What a minibinder needs to bind YbeY

A tyrosine on a loop of the bacterial endoribonuclease YbeY stood out at the binding site, where it met both the first and second helices of a 70-residue minibinder. All structures and effects on binding described here are computed predictions, and experiments might contradict them.

Target sequence: MEVEVREPQWSDRLPHHQALIHRAVVAAYVFAGFSSEASSSDTTLISQAELSVVLANDTSVQALNKEYRGKDKPTNVLSFSTLDDPDEADLASQRGVLPLGDIVLSLETLISEANEQSKRLEDHFTHLLVHGVLHLLGYDHIEDDDALEMEGLEVEILNRLGVKNPYEFDGDRLFEGAIDE

Starting binder: SLSSREKLIRLFRIRMVLMARILVENGASEKEKEELLEKIEAFFEKHGGPKYEDKKEEAIKEVKEILAQQ

Folding the sequences together gives this model.
């Protein structure tokens, strides 16, 4: 698992982002596997996962959103699954590595949404990470039943992390389109 | 390209295969091996259905072959 700080202001706003990322990734992986606790095998596997978390800005995310999603605007989080390239996923798997992919976040959008929704910055960050990891694990919200399943799983994971349910009120508009996150 | 459900199933199979290899390397108990196979059954009961029965059978077969290697 790799963390890239592309926007320096992340360190000022979230000085313990490394620990938050590790906790969120482990929790999402474990609970998406129908486990209440991480086994030693789970811990070993997730520690060897190919996962990149890029702590970026609106400019970087807007450029990626335009190039890969056709939307010339910033967004809160983008996820790029390794399974979009099945040959690359198979090669990683043959090396004994779990092929997850990339999560890219925008600091400005994160801050703006946390303020608008009256959320702690750390809590909103944790939610976006869990959401992104579940997308890399193959969850989506294209159809209503799939969205209810993914949101329900997010709430369970966030509860374990001490984060309040982000969907209690008007939370349904937290994420753009279910196809490309 | 894979649908989201196909990605979910394929990544789950990769997870189970990699976990099976770790269990063998660590000399895991028969209980731990059986628990892994039960996870496969539970996953496909929730996410699969008749459309993906072949994928379940393939995943179980592959994981059993690995677990037998000791």
């Amino acid at each position: 698992m790799e963390v890239e700080v592309r926007e320096p202001q992340w360190s000022d706003r979230l000085p313990h982002h490394q620990a938050l990322i590790h906790r969120a990734v482990v929790a999402a992986y474990v609970f998406a596997g129908f486990s209440s606790e991480a086994s030693s095998s789970d811990t070993t596997l997730i520690s060897q996962a190919e996962l990149s978390v890029v702590l970026a800005n609106d400019t970087s995310v807007q450029a990626l959103n335009k190039e890969y999603r056709g939307k010339d605007k910033p967004t809160n989080v983008l996820s790029f699954s390794t399974l979009d390239d099945p040959d690359e996923a198979d090669l990683a798997s043959q090396r004994g590595v779990l092929p997850l992919g990339d999560i890219v976040l925008s600091l400005e959008t994160l801050i703006s949404e946390a303020n608008e929704q009256s959320k702690r910055l750390e809590d909103h960050f944790t939610h976006l990470l869990v959401h992104g990891v579940l997308h890399l694990l193959g969850y989506d919200h294209i159809e209503d039943d799939d969205a209810l399943e993914m949101e329900g799983l997010e709430v369970e994971i966030l509860n374990r992390l001490g984060v309040k349910n982000p969907y209690e009120f008007d939370g349904d508009r937290l994420f753009e389109g279910a196809i490309d996150e | 390209s894979l649908s989201s459900r196909e990605k979910l199933i394929r990544l789950f199979r990769i997870r189970m295969v990699l976990m099976a290899r770790i269990l063998v390397e660590n000399g895991a108990s028969e209980k731990e091996k059986e628990e892994l196979l039960e996870k496969i059954e539970a996953f496909f009961e929730k996410h699969g259905g008749p459309k993906y029965e072949d994928k379940k059978e393939e995943a179980i077969k592959e994981v059993k072959e690995i677990l037998a290697q000791q």

Each mutant was compared with the parent, meaning the best design up to that point. Residues belong to the binder unless assigned to the target, YbeY.

1. Glycine in place of Phe43 was predicted to bind worse. Neither residue made steady contact with the target from this position on helix 2, but on helix 1 Arg10 lost its packing against target Leu83 and Ile22 against target Ser41. Glycine favors helices poorly and leaves a gap where the ring sat, so the mutation may have unsettled the binder's own structure.

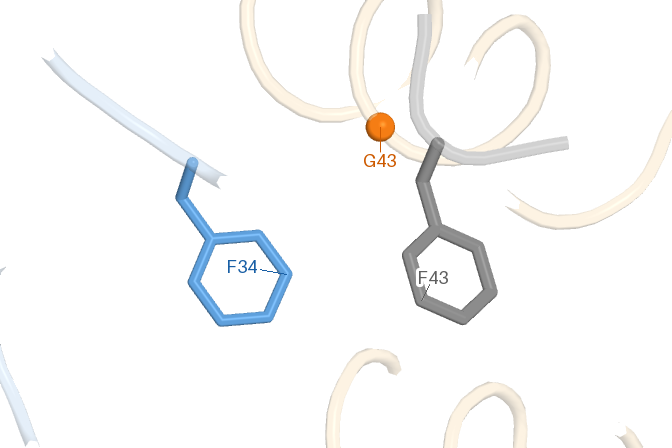
Glycine in place of Phe43 near target Phe34, with the old side chain in gray, the new residue in orange and target residues in blue. Each close-up shows one of several predicted models, with close polar atoms joined by dashes; the discussion ignores those that don't recur across predictions.

2. Threonine in place of Lys39 left predicted binding about the same. On helix 2, the lysine had only grazed target Asp42, and the threonine only grazed target Phe34. One marginal contact replaced another, and new packing by Met19 against the target brought no clear benefit.

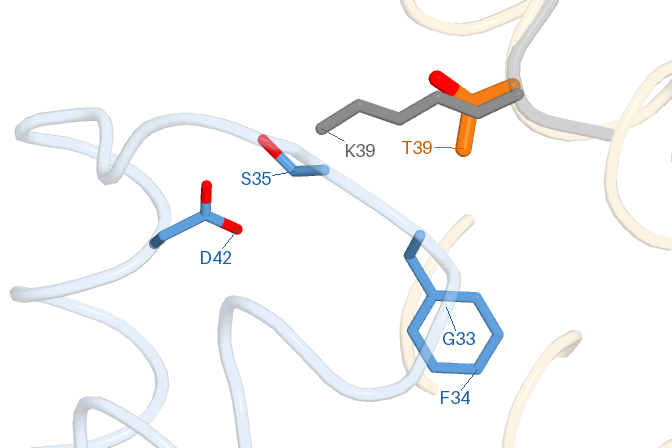
Threonine in place of Lys39, with target Gly33, Phe34, Ser35 and Asp42.

3. With serine in place of Leu2, the mutant was predicted to bind about as well as the parent. The leucine, in the loop before helix 1, had brushed target Leu83, while the serine found no lasting partner. This end of the chain probably contributed little.

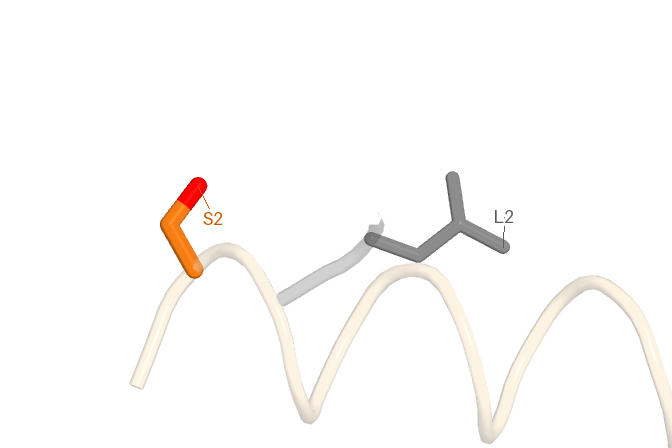
Serine in place of Leu2, with the old binder overlaid on the new pose and no target residue near enough to draw.

4. Arginine in place of Phe43 was predicted to bind far worse. The mutant could not be placed reliably on the target, so its contacts offered no explanation. Together with the glycine result, this suggested that the position needed a large hydrophobic side chain, perhaps to support the fold.

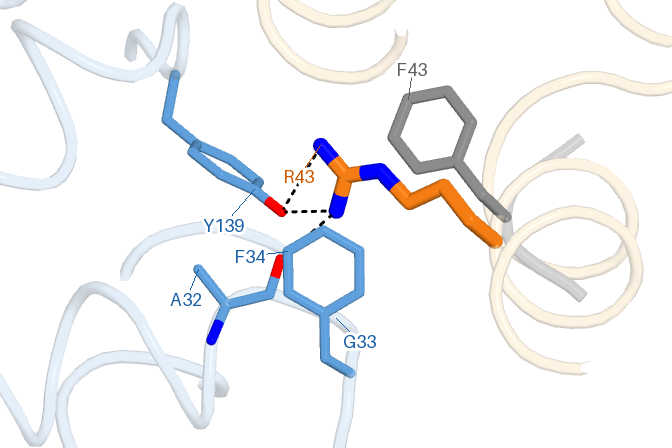
Arginine in place of Phe43, with target Ala32, Gly33, Phe34 and Tyr139.

5. Glutamate in place of Ile22 gave a mutant predicted to bind worse. From helix 1, the isoleucine had rested against target Ser41, Thr44 and Leu45. The glutamate exchanged these contacts for a hydrogen bond to target Gln48. A charged group is costly to remove from water, and the new bond apparently did not repay the lost packing.

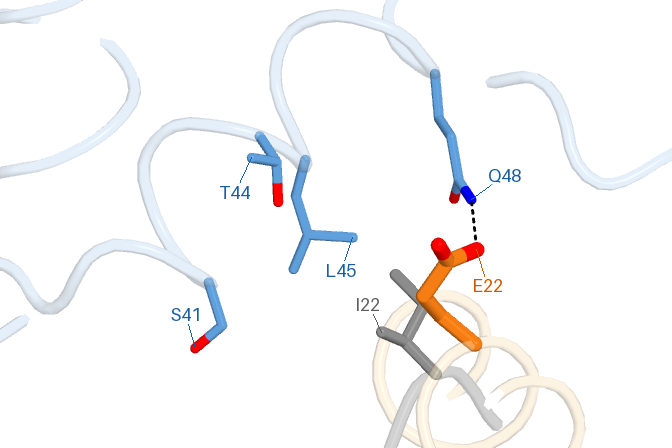
Glutamate in place of Ile22, with target Ser41, Thr44, Leu45 and Gln48.

6. Alanine in place of Ser4 made no real difference to predicted binding. The alanine, early in helix 1, still lay against target Asp140 but lacked the hydroxyl that had hydrogen bonded to it. That bond seemed dispensable, although new packing by Arg15 and Met19 may have offset its loss. The starting design remained the parent.

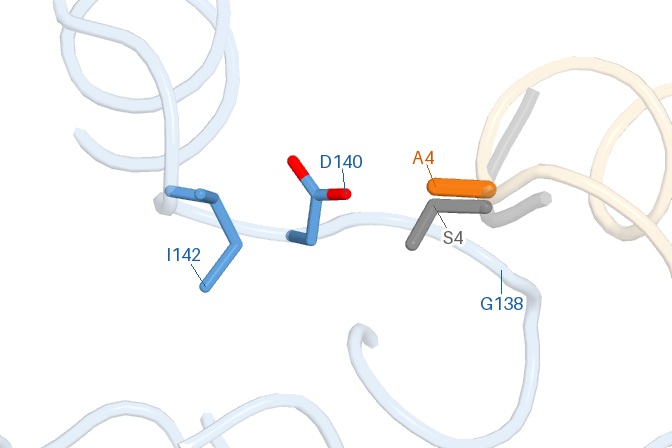
Alanine in place of Ser4, with target Gly138, Asp140 and Ile142.

7. Alanine in place of Arg15 was predicted to bind far better. In the middle of helix 1, the arginine had leaned on target Tyr29 and hydrogen bonded to its backbone. The alanine instead touched target Phe34, which Leu8 and Leu11 now reached too. Removing a long, charged side chain probably let the hydrophobic surfaces fit more closely, outweighing losses such as the salt bridge from Arg5 to target Asp146. This mutant became the parent.

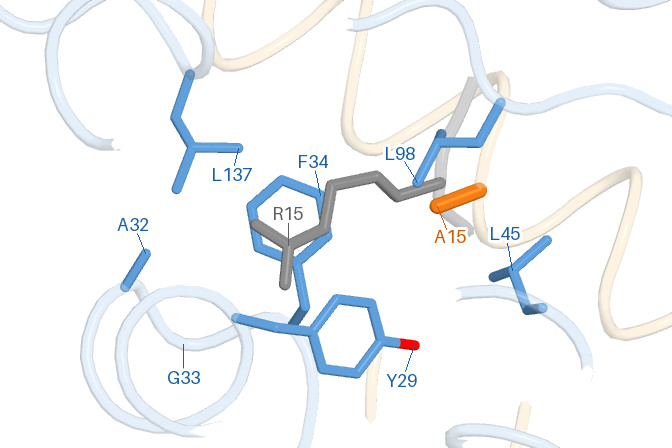
Alanine in place of Arg15, with target residues including Tyr29, Phe34, Leu45 and Leu137.

8. With leucine in place of Lys7, the design was predicted to bind worse. The lysine on helix 1 had lain against target Leu83 and Gly138 while forming a salt bridge with target Asp84. Leucine retained only the contact with target Leu83, so either the missing charge or the reduced packing could have been responsible.

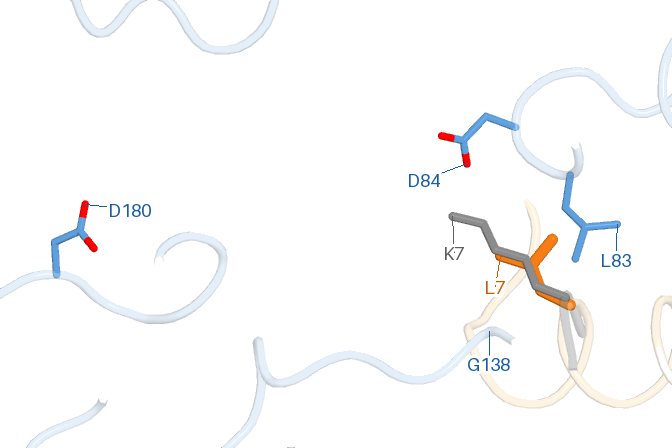
Leucine in place of Lys7, with target Leu83, Asp84, Gly138 and Asp180.

9. Alanine in place of Arg10 was predicted to bind much like the parent. This helix 1 arginine had contacted target Pro86 and formed a salt bridge with target Asp90, whereas the alanine merely skimmed target Leu83. Surface salt bridges compete with water and often add little, and new packing by Ser4, Leu8 and Ile14 may also have compensated.

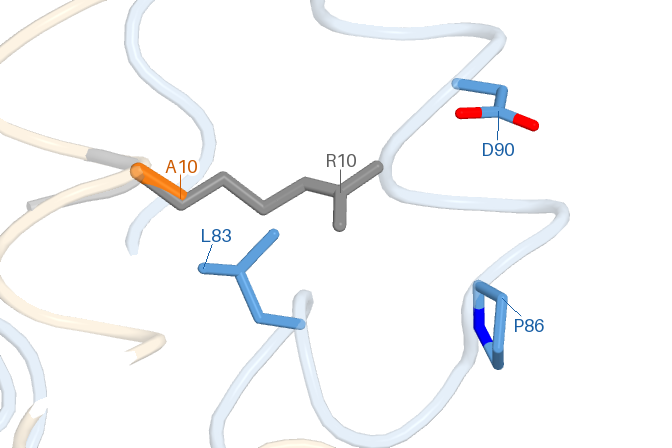
Alanine in place of Arg10, with target Leu83, Pro86 and Asp90.

10. Phenylalanine in place of Leu8 made predicted binding worse. The leucine on helix 1 had nestled against target Phe34, Leu137 and Tyr139, the loop tyrosine. The ring kept both aromatic partners but lost target Leu137, and hydrogen bonds from Ser4 and His47 to the target backbone disappeared. A larger, flat side chain seemed to fit this space less well than a branched one.

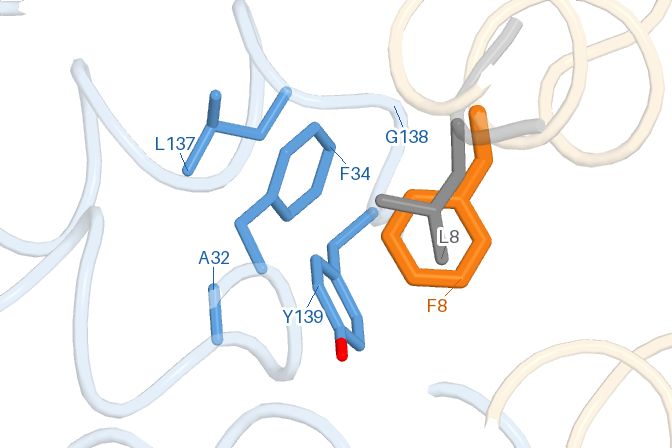
Phenylalanine in place of Leu8, with target residues including Phe34, Leu137 and Tyr139.

11. The mutant with methionine in place of Lys7 was predicted to bind worse. Methionine preserved the packing against target Leu83 and Gly138 but could not form the salt bridge to target Asp84. Both mutations at this position also broke the hydrogen bond from Ser4 to target Gly138, yet mutant 9 had lost that bond without penalty. The positive charge was therefore the likelier requirement.

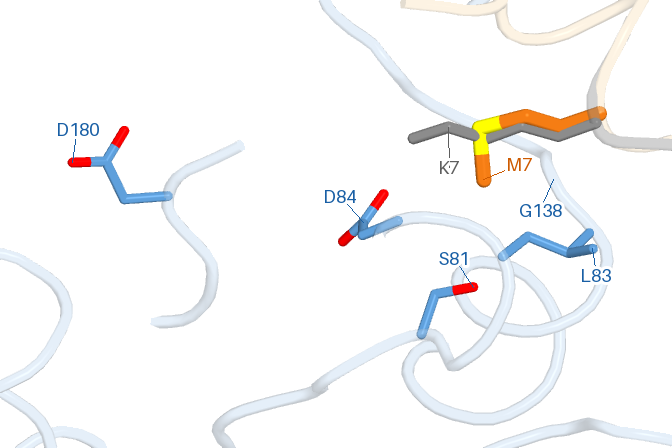
Methionine in place of Lys7, with target residues including Leu83, Asp84 and Gly138.

12. Leucine in place of Met16 was predicted to bind better. The methionine on helix 1 had made only glancing contact with target Tyr29 and Phe34, while the leucine settled against the latter. Nearby, Phe12 gained contacts with target Tyr29, Gly33 and Leu137, although Leu8 and Leu11 left target Phe34. The less flexible leucine may have helped seat this stretch of helix. The mutant, carrying both Ala15 and Leu16, became the parent.

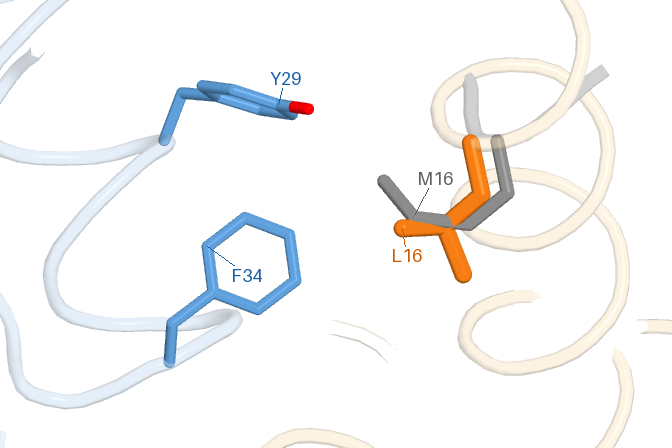
Leucine in place of Met16, with target Tyr29 and Phe34.

13. Tyrosine in place of Leu11 produced a design predicted to bind far worse. From helix 1, the leucine had fitted among target Leu83, Leu98, Pro99, Leu100 and Leu137. Tyrosine kept the leucine contacts but lost the proline, and Lys46 lost its hydrogen bond to the backbone of target Ala32. A bulky ring with a polar tip probably suited this nonpolar patch poorly.

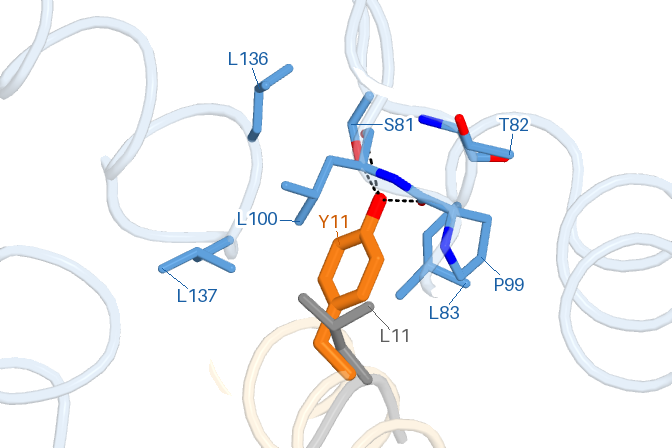
Tyrosine in place of Leu11, with target residues including Leu83, Pro99, Leu100 and Leu137.

14. With methionine in place of Ile14, predicted binding was essentially unchanged. The isoleucine on helix 1 had touched target Ser93 and Pro99, and the methionine kept only the proline. Preserving that nonpolar contact was apparently enough.

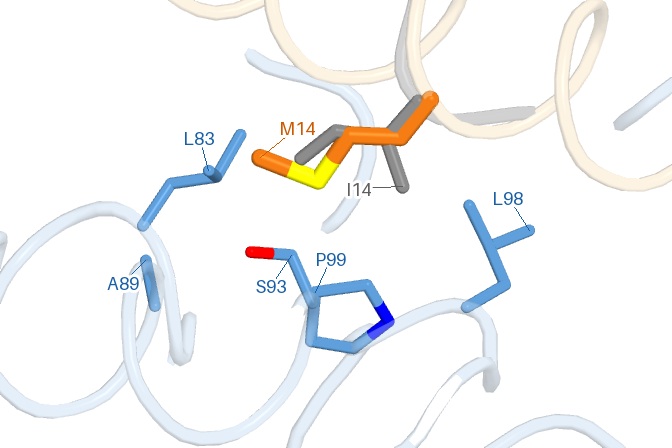
Methionine in place of Ile14, with target residues including Ser93, Leu98 and Pro99.

15. Leucine in place of Phe12 was predicted to bind far worse. The ring on helix 1 had spanned target Tyr29, Gly33, Phe34 and Leu137, and the smaller leucine reached all but the last. The size of the penalty suggested that the ring's reach, and perhaps its aromatic packing, mattered greatly.

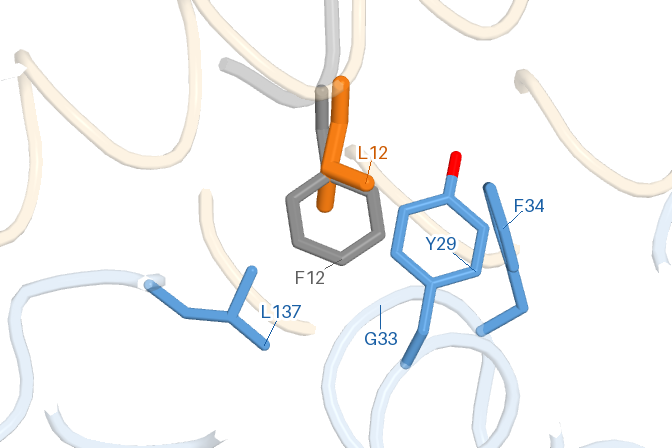
Leucine in place of Phe12, with target Tyr29, Gly33, Phe34 and Leu137.

The best design was mutant 12, with alanine in place of Arg15 and leucine in place of Met16. It was predicted to bind far better than the starting design, through a confidently modelled interface.

Final binder: SLSSREKLIRLFRIALVLMARILVENGASEKEKEELLEKIEAFFEKHGGPKYEDKKEEAIKEVKEILAQQ

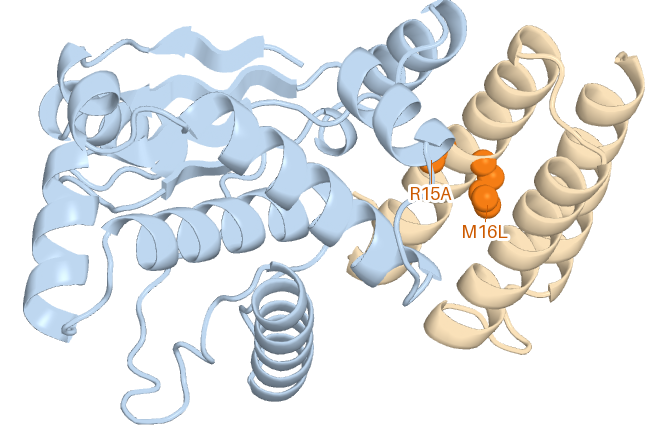
The final complex, with the target in pale blue, the binder in pale orange and the side chains of Ala15 and Leu16 as orange spheres.

The predictions favored a closely fitted hydrophobic face on helix 1. Leucine suited position 8, against target Leu137 and Tyr139, and position 11, in the leucine-rich patch around target Pro99. Near target Tyr29 and Phe34, they favored an aromatic ring at 12, a small side chain at 15 and leucine at 16. Leu18, Met19 and Ile22 extended this face over target Leu45, though of these only position 22 was varied.

Around that face, the predictions favored a positive charge at 7, opposite target Asp84, and phenylalanine at 43, which in the final design lay against target Gly33 and Phe34. Positions 2, 4, 10, 14 and 39 each tolerated the one replacement tried. The changes to avoid, by the same predictions, were aromatic rings at 8 or 11, a smaller side chain at 12, arginine at 15, glutamate at 22, and loss of either the charge at 7 or the ring at 43.